User: The target is a phage portal protein from Brevibacillus, and the binder is an 88-residue minibinder.

Target sequence: MGKTLTVKDLLSRKDQIKNRQLKTLKLFVDSLDGEIIIQEPPREIAVETLAMAQDDTMKADQFAAYHCVITPNLKDPDLQKEYGCVEPTDIVEMLFRAGEIAAISGHALKLSGFAGSVRMVDDEIKN

Starting design: MKEKYLRMLIKLADFAPNVDNEEGVADLAKEIYDDSPEIFKVLVEDPKKLKEEIFEALDLTEEQKLFVGYLVNMFSRIFRELIEKINN

How does this design sit on the target?

Advisor: It lies against a helical surface. From binder helix 5, L66, F67 and Y70 gather around target L50, while E63 forms a salt bridge with target R43. Binder helix 1 meets the target between A115 and I125, and the binder loop carrying P17, V19 and D20 covers the stretch from target G99 to K110. All structures and binding effects described here are predicted, not measured.

User: What does the binder edit N18Y do?

Advisor: This mutant scores above the starting design. The loop asparagine has no lasting partner, whereas tyrosine rests against target H107, so the larger ring probably adds useful contact surface. N18Y joins the parent sequence, the best design so far and the basis for each new edit.

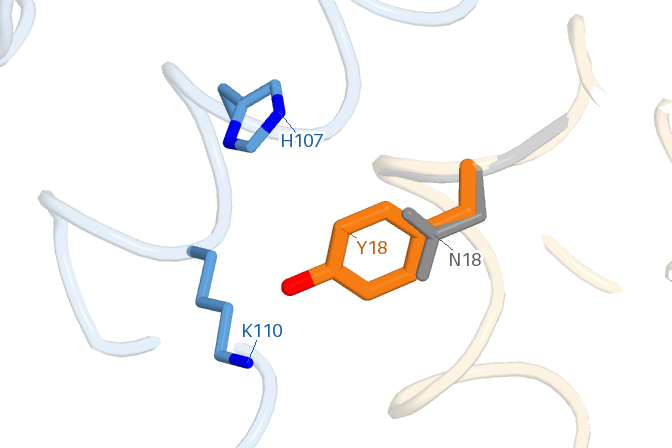
N18Y near target H107 and K110, with the old side chain gray, the new one orange and target residues blue. Here and below, any dashes link polar atoms that lie close in one sampled model; the text follows the consensus of the predictions, so the two can differ.

User: What about E22P, in helix 2?

Advisor: It scores level with the parent sequence, so E22 stays. Neither glutamate nor proline keeps in contact with the target, which fits the lack of change.

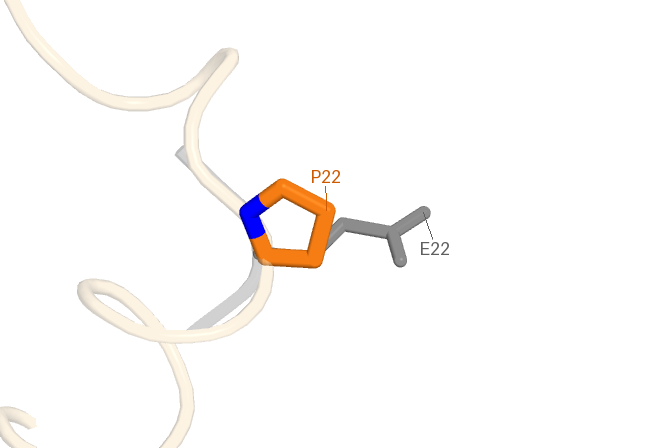
E22P, with no target residue close enough to draw.

User: How does A13M fare?

Advisor: The mutant scores below the parent sequence and is dropped. In helix 1, alanine touches target A115. Methionine also reaches target V118 and R119, but binder L60 loses its contact with target V121. The longer side chain may gain its reach by disturbing the fit nearby.

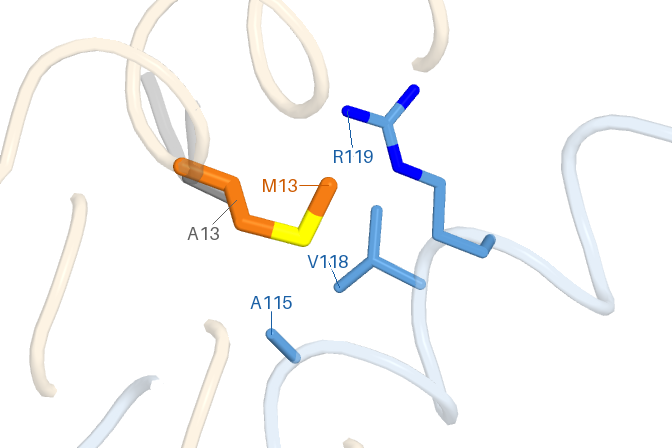
A13M beside target A115, V118 and R119.

User: And M74K, in helix 5?

Advisor: This one scores far above the parent sequence and is carried forward. Methionine only grazes target T57 and D61. Lysine lies against target T57 and A102, forms a salt bridge with D61 and donates a hydrogen bond to the A102 backbone. Its charged tip likely satisfies oxygens that methionine cannot. Elsewhere, binder E63 picks up target F114, while binder K2 lets go of target I125.

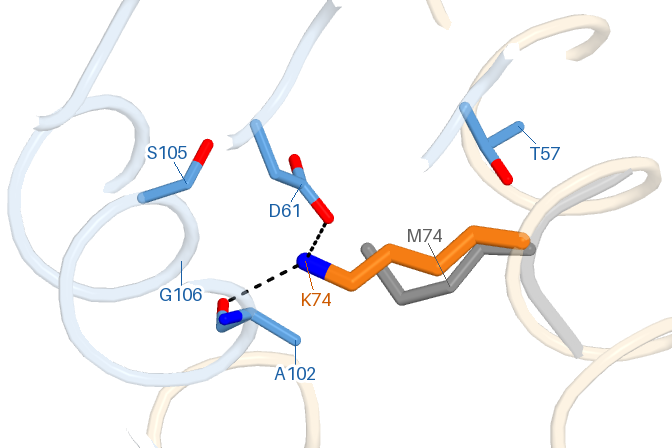
M74K among target T57, D61, A102, S105 and G106.

User: What happens with I10E?

Advisor: It scores about the same as the parent sequence, which keeps I10. Isoleucine in helix 1 leans on target D122, and glutamate puts a negative charge near that aspartate. Repulsion might be expected, and the contacts do not explain why no penalty appears.

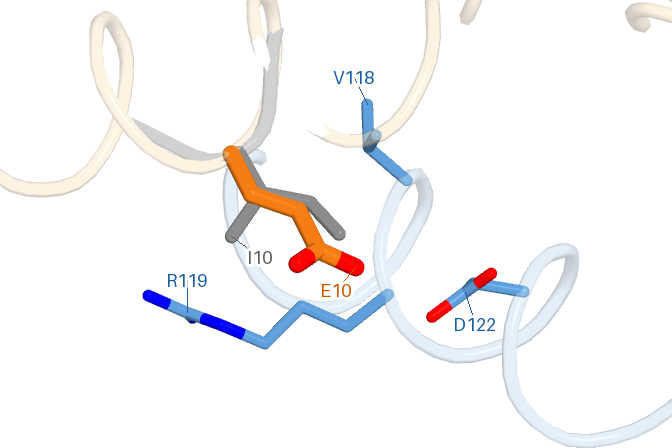
I10E near target V118, R119 and D122.

User: And I10F at the same position?

Advisor: Again the mutant scores level and is not kept. Phenylalanine gives up the contact with target D122 without finding a stable replacement. Together, the two edits suggest that this contact contributes little.

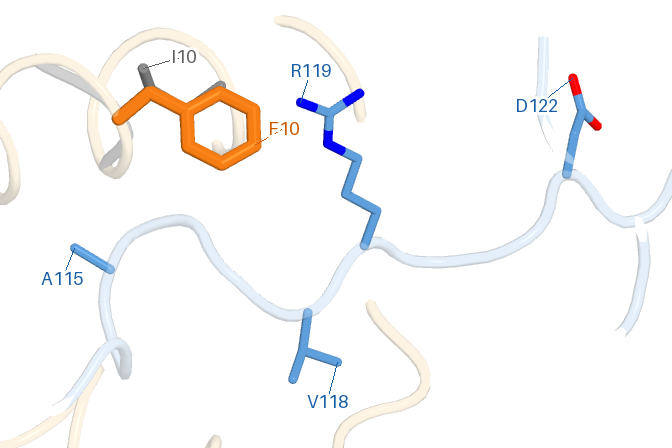
I10F with target A115, V118, R119 and D122.

User: What does V19W do in the loop?

Advisor: It scores far below the parent sequence, so V19 remains. Valine nestles against target A102 and A103. The mutant cannot be placed reliably on the target, leaving its contacts unknown. Plausibly, tryptophan is too bulky for a spot so close to the target helix.

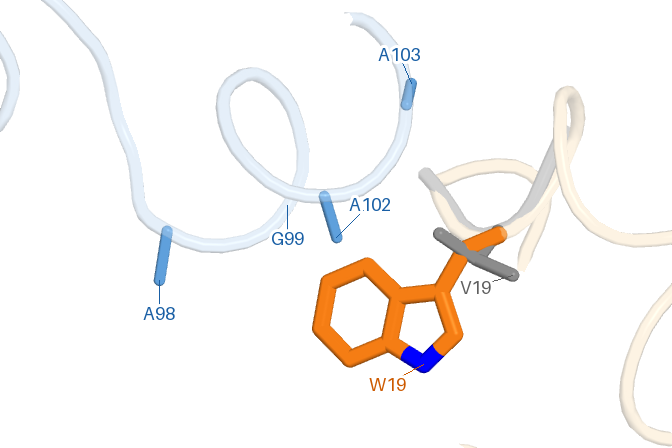
V19W with target A98, G99, A102 and A103.

User: How about N73T?

Advisor: N73T scores below the parent sequence and is set aside. From helix 5, asparagine hydrogen-bonds to the backbone of target A53 and Q54. Threonine touches target T57 instead, and binder E63 loses target F114. Although also polar, threonine is probably too short to make the same bonds.

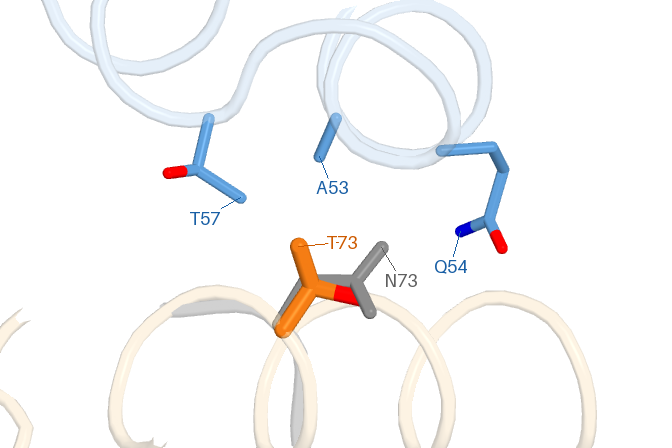
N73T beside target A53, Q54 and T57.

User: What comes of F67W?

Advisor: The mutant and the parent sequence score about equally, and F67 stays. Phenylalanine sits in a hydrophobic patch made of target L50, F114, A115 and V118. Tryptophan trades V118 for target L109 and hydrogen-bonds to the F114 backbone, while binder Y70 settles against target D61. The patch seems to accept a larger ring without rewarding it.

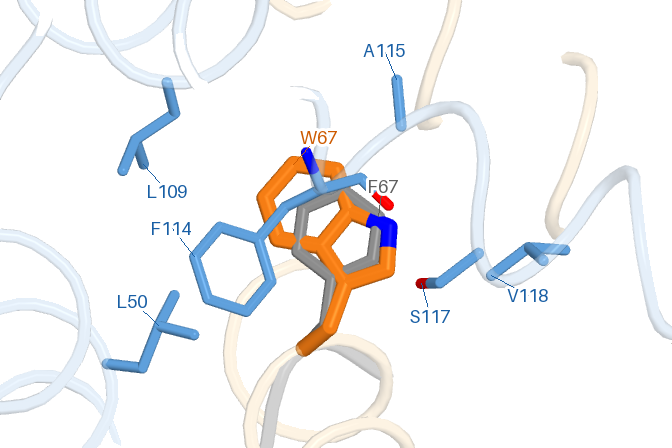
F67W among target L50, L109, F114, A115, S117 and V118.

User: And L6F, in helix 1?

Advisor: It scores on a par with the parent sequence and is not adopted. Leucine touches target V121, D122 and I125. Phenylalanine keeps V121 and D122 but exchanges I125 for target V118, apparently an even trade of hydrophobic surface.

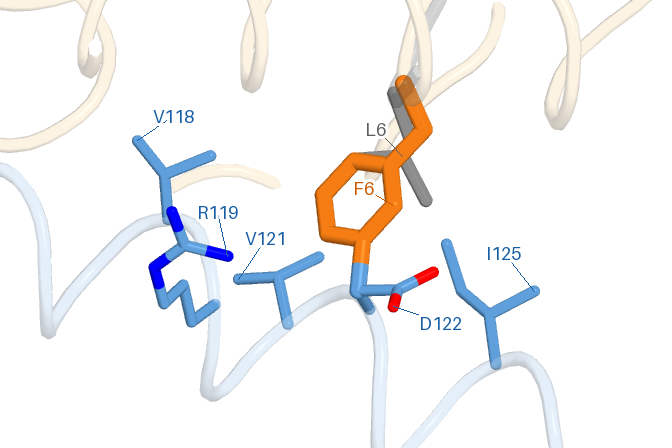
L6F near target V118, R119, V121, D122 and I125.

User: What does F67Y change?

Advisor: This mutant also scores level, leaving the parent sequence as it is. Tyrosine meets target L50, F114, A115 and V118 just as phenylalanine does, and its hydroxyl gains no hydrogen bond to the target. The aromatic surface shared by all three residues tried here is likely what the patch uses.

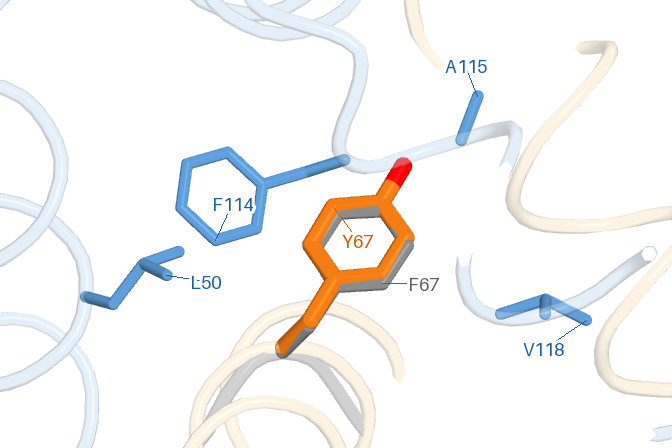
F67Y against target L50, F114, A115 and V118.

User: How does Y70R fare?

Advisor: It scores far below the parent sequence and is discarded. Tyrosine in helix 5 fits against target L50, A53 and L109 while hydrogen-bonding to target D61 and S105. With arginine, the binder's placement is too uncertain to assign contacts. Arginine could in principle pair with D61, but it probably cannot replace the ring among those hydrophobic residues.

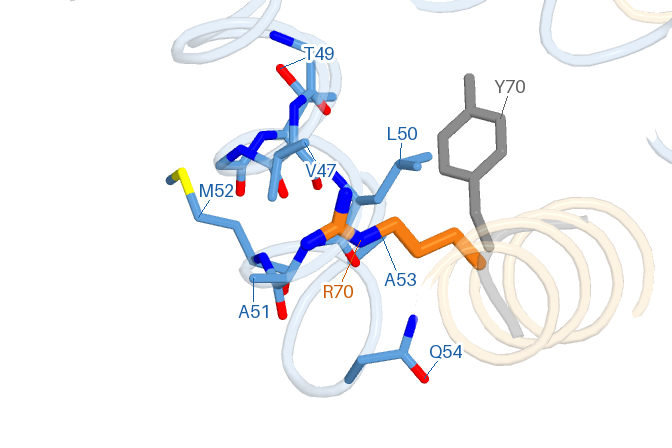
Y70R laid onto the parent sequence's pose, with target residues including L50, A53 and Q54.

User: What about P17L?

Advisor: This edit scores far below the parent sequence, so proline stays. Proline lies against target G106, H107 and K110, and its backbone hydrogen-bonds to H107. Leucine keeps only the backbone bond, and binder Y18 loses H107 too. Proline's rigid ring may shape the loop so that both residues meet the target.

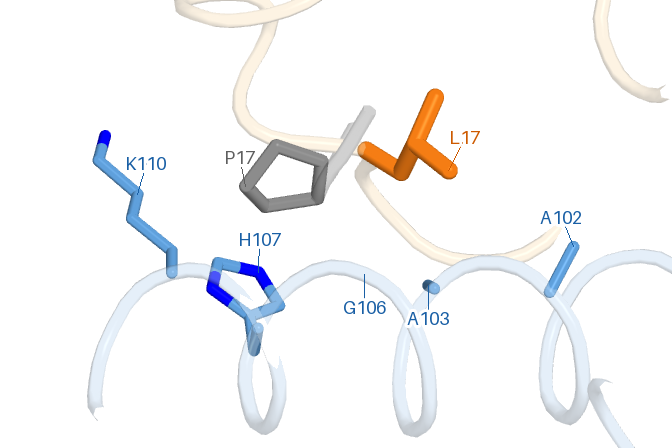
P17L near target A102, A103, G106, H107 and K110.

User: And K74W?

Advisor: The mutant scores far below the parent sequence, which retains K74. Tryptophan touches target T57, D61, A102 and G106 and hydrogen-bonds to D61, but lacks lysine's salt bridge and its bond to the A102 backbone. Although binder K2 regains target I125, binder Y18 loses target H107, V19 loses target A103, and Y70 loses its hydrogen bond to D61. With methionine also faring poorly here, the site appears to prefer a slender, positively charged side chain.

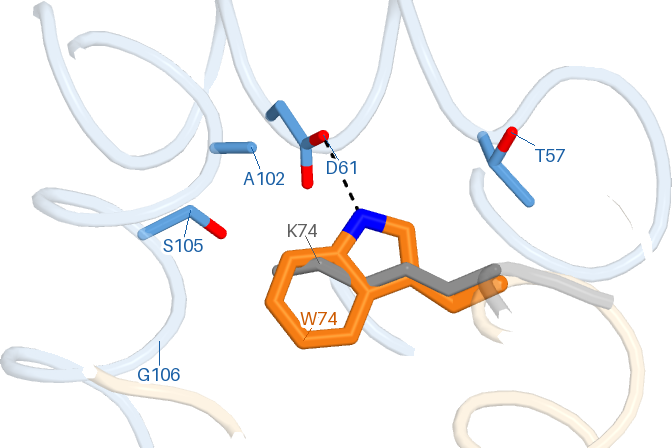
K74W among target T57, D61, A102, S105 and G106.

User: What happens with A16W?

Advisor: It scores far below the parent sequence and is not kept. At the end of helix 1, alanine only brushes target A102, A103 and G106. Tryptophan reaches target G106, L109, K110 and A115, but binder F67 comes away from target L50. The large ring may act as a wedge, making contacts of its own while unsettling helix 5.

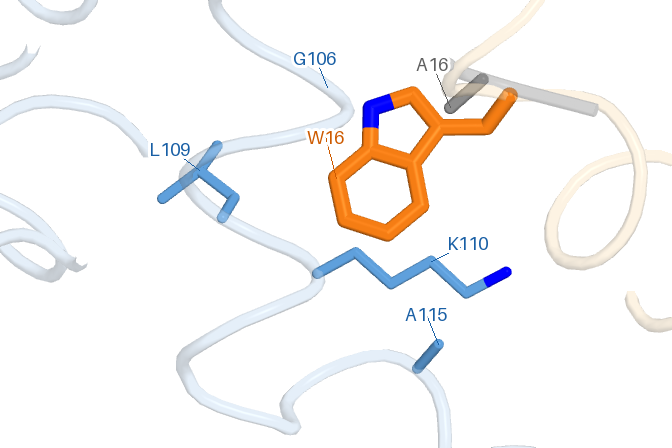
A16W beside target G106, L109, K110 and A115.

User: How does N87T do?

Advisor: It scores about even with the parent sequence, so N87 stays. Near the end of helix 5, neither asparagine nor threonine holds a contact with the target.

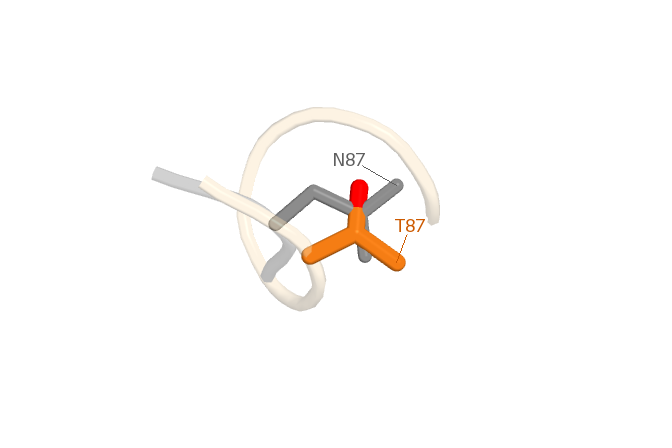
N87T, with no target residue near enough to show.

User: Which design is best overall, and what does this target want from a binder?

Advisor: The best carries N18Y and M74K. It scores far above the starting design, and its interface is predicted with confidence.

Final design: MKEKYLRMLIKLADFAPYVDNEEGVADLAKEIYDDSPEIFKVLVEDPKKLKEEIFEALDLTEEQKLFVGYLVNKFSRIFRELIEKINN

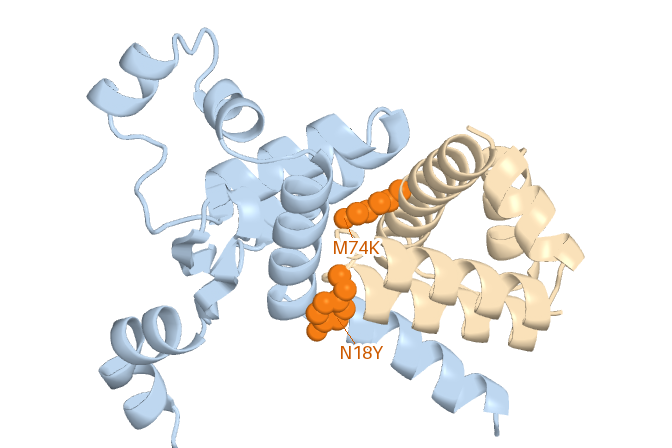
The whole final complex, with the target pale blue, the binder pale orange and the changed side chains, Y18 and K74, as orange spheres.

The predictions favor a binder whose helix 5 combines hydrophobic fit with well-placed polar groups. That means lysine at 74 to pair with target D61, tyrosine at 70 to supply both a ring and hydrogen bonds, and asparagine at 73 to reach the target backbone. At binder position 67, phenylalanine, tyrosine and tryptophan serve about equally.

In the binder loop, they favor proline at 17 and tyrosine at 18 against target H107, with compact valine at 19 against target A102 and A103. Binder positions 6, 10, 22 and 87 tolerate the edits tried but gain nothing from them.

For predicted binding, avoid bulk at binder positions 13, 16 and 19, and avoid giving up the proline at 17, the ring at 70 or the charge at 74. A larger side chain can touch more of this target and still score lower, as A13M, A16W and K74W do, each losing established contacts elsewhere.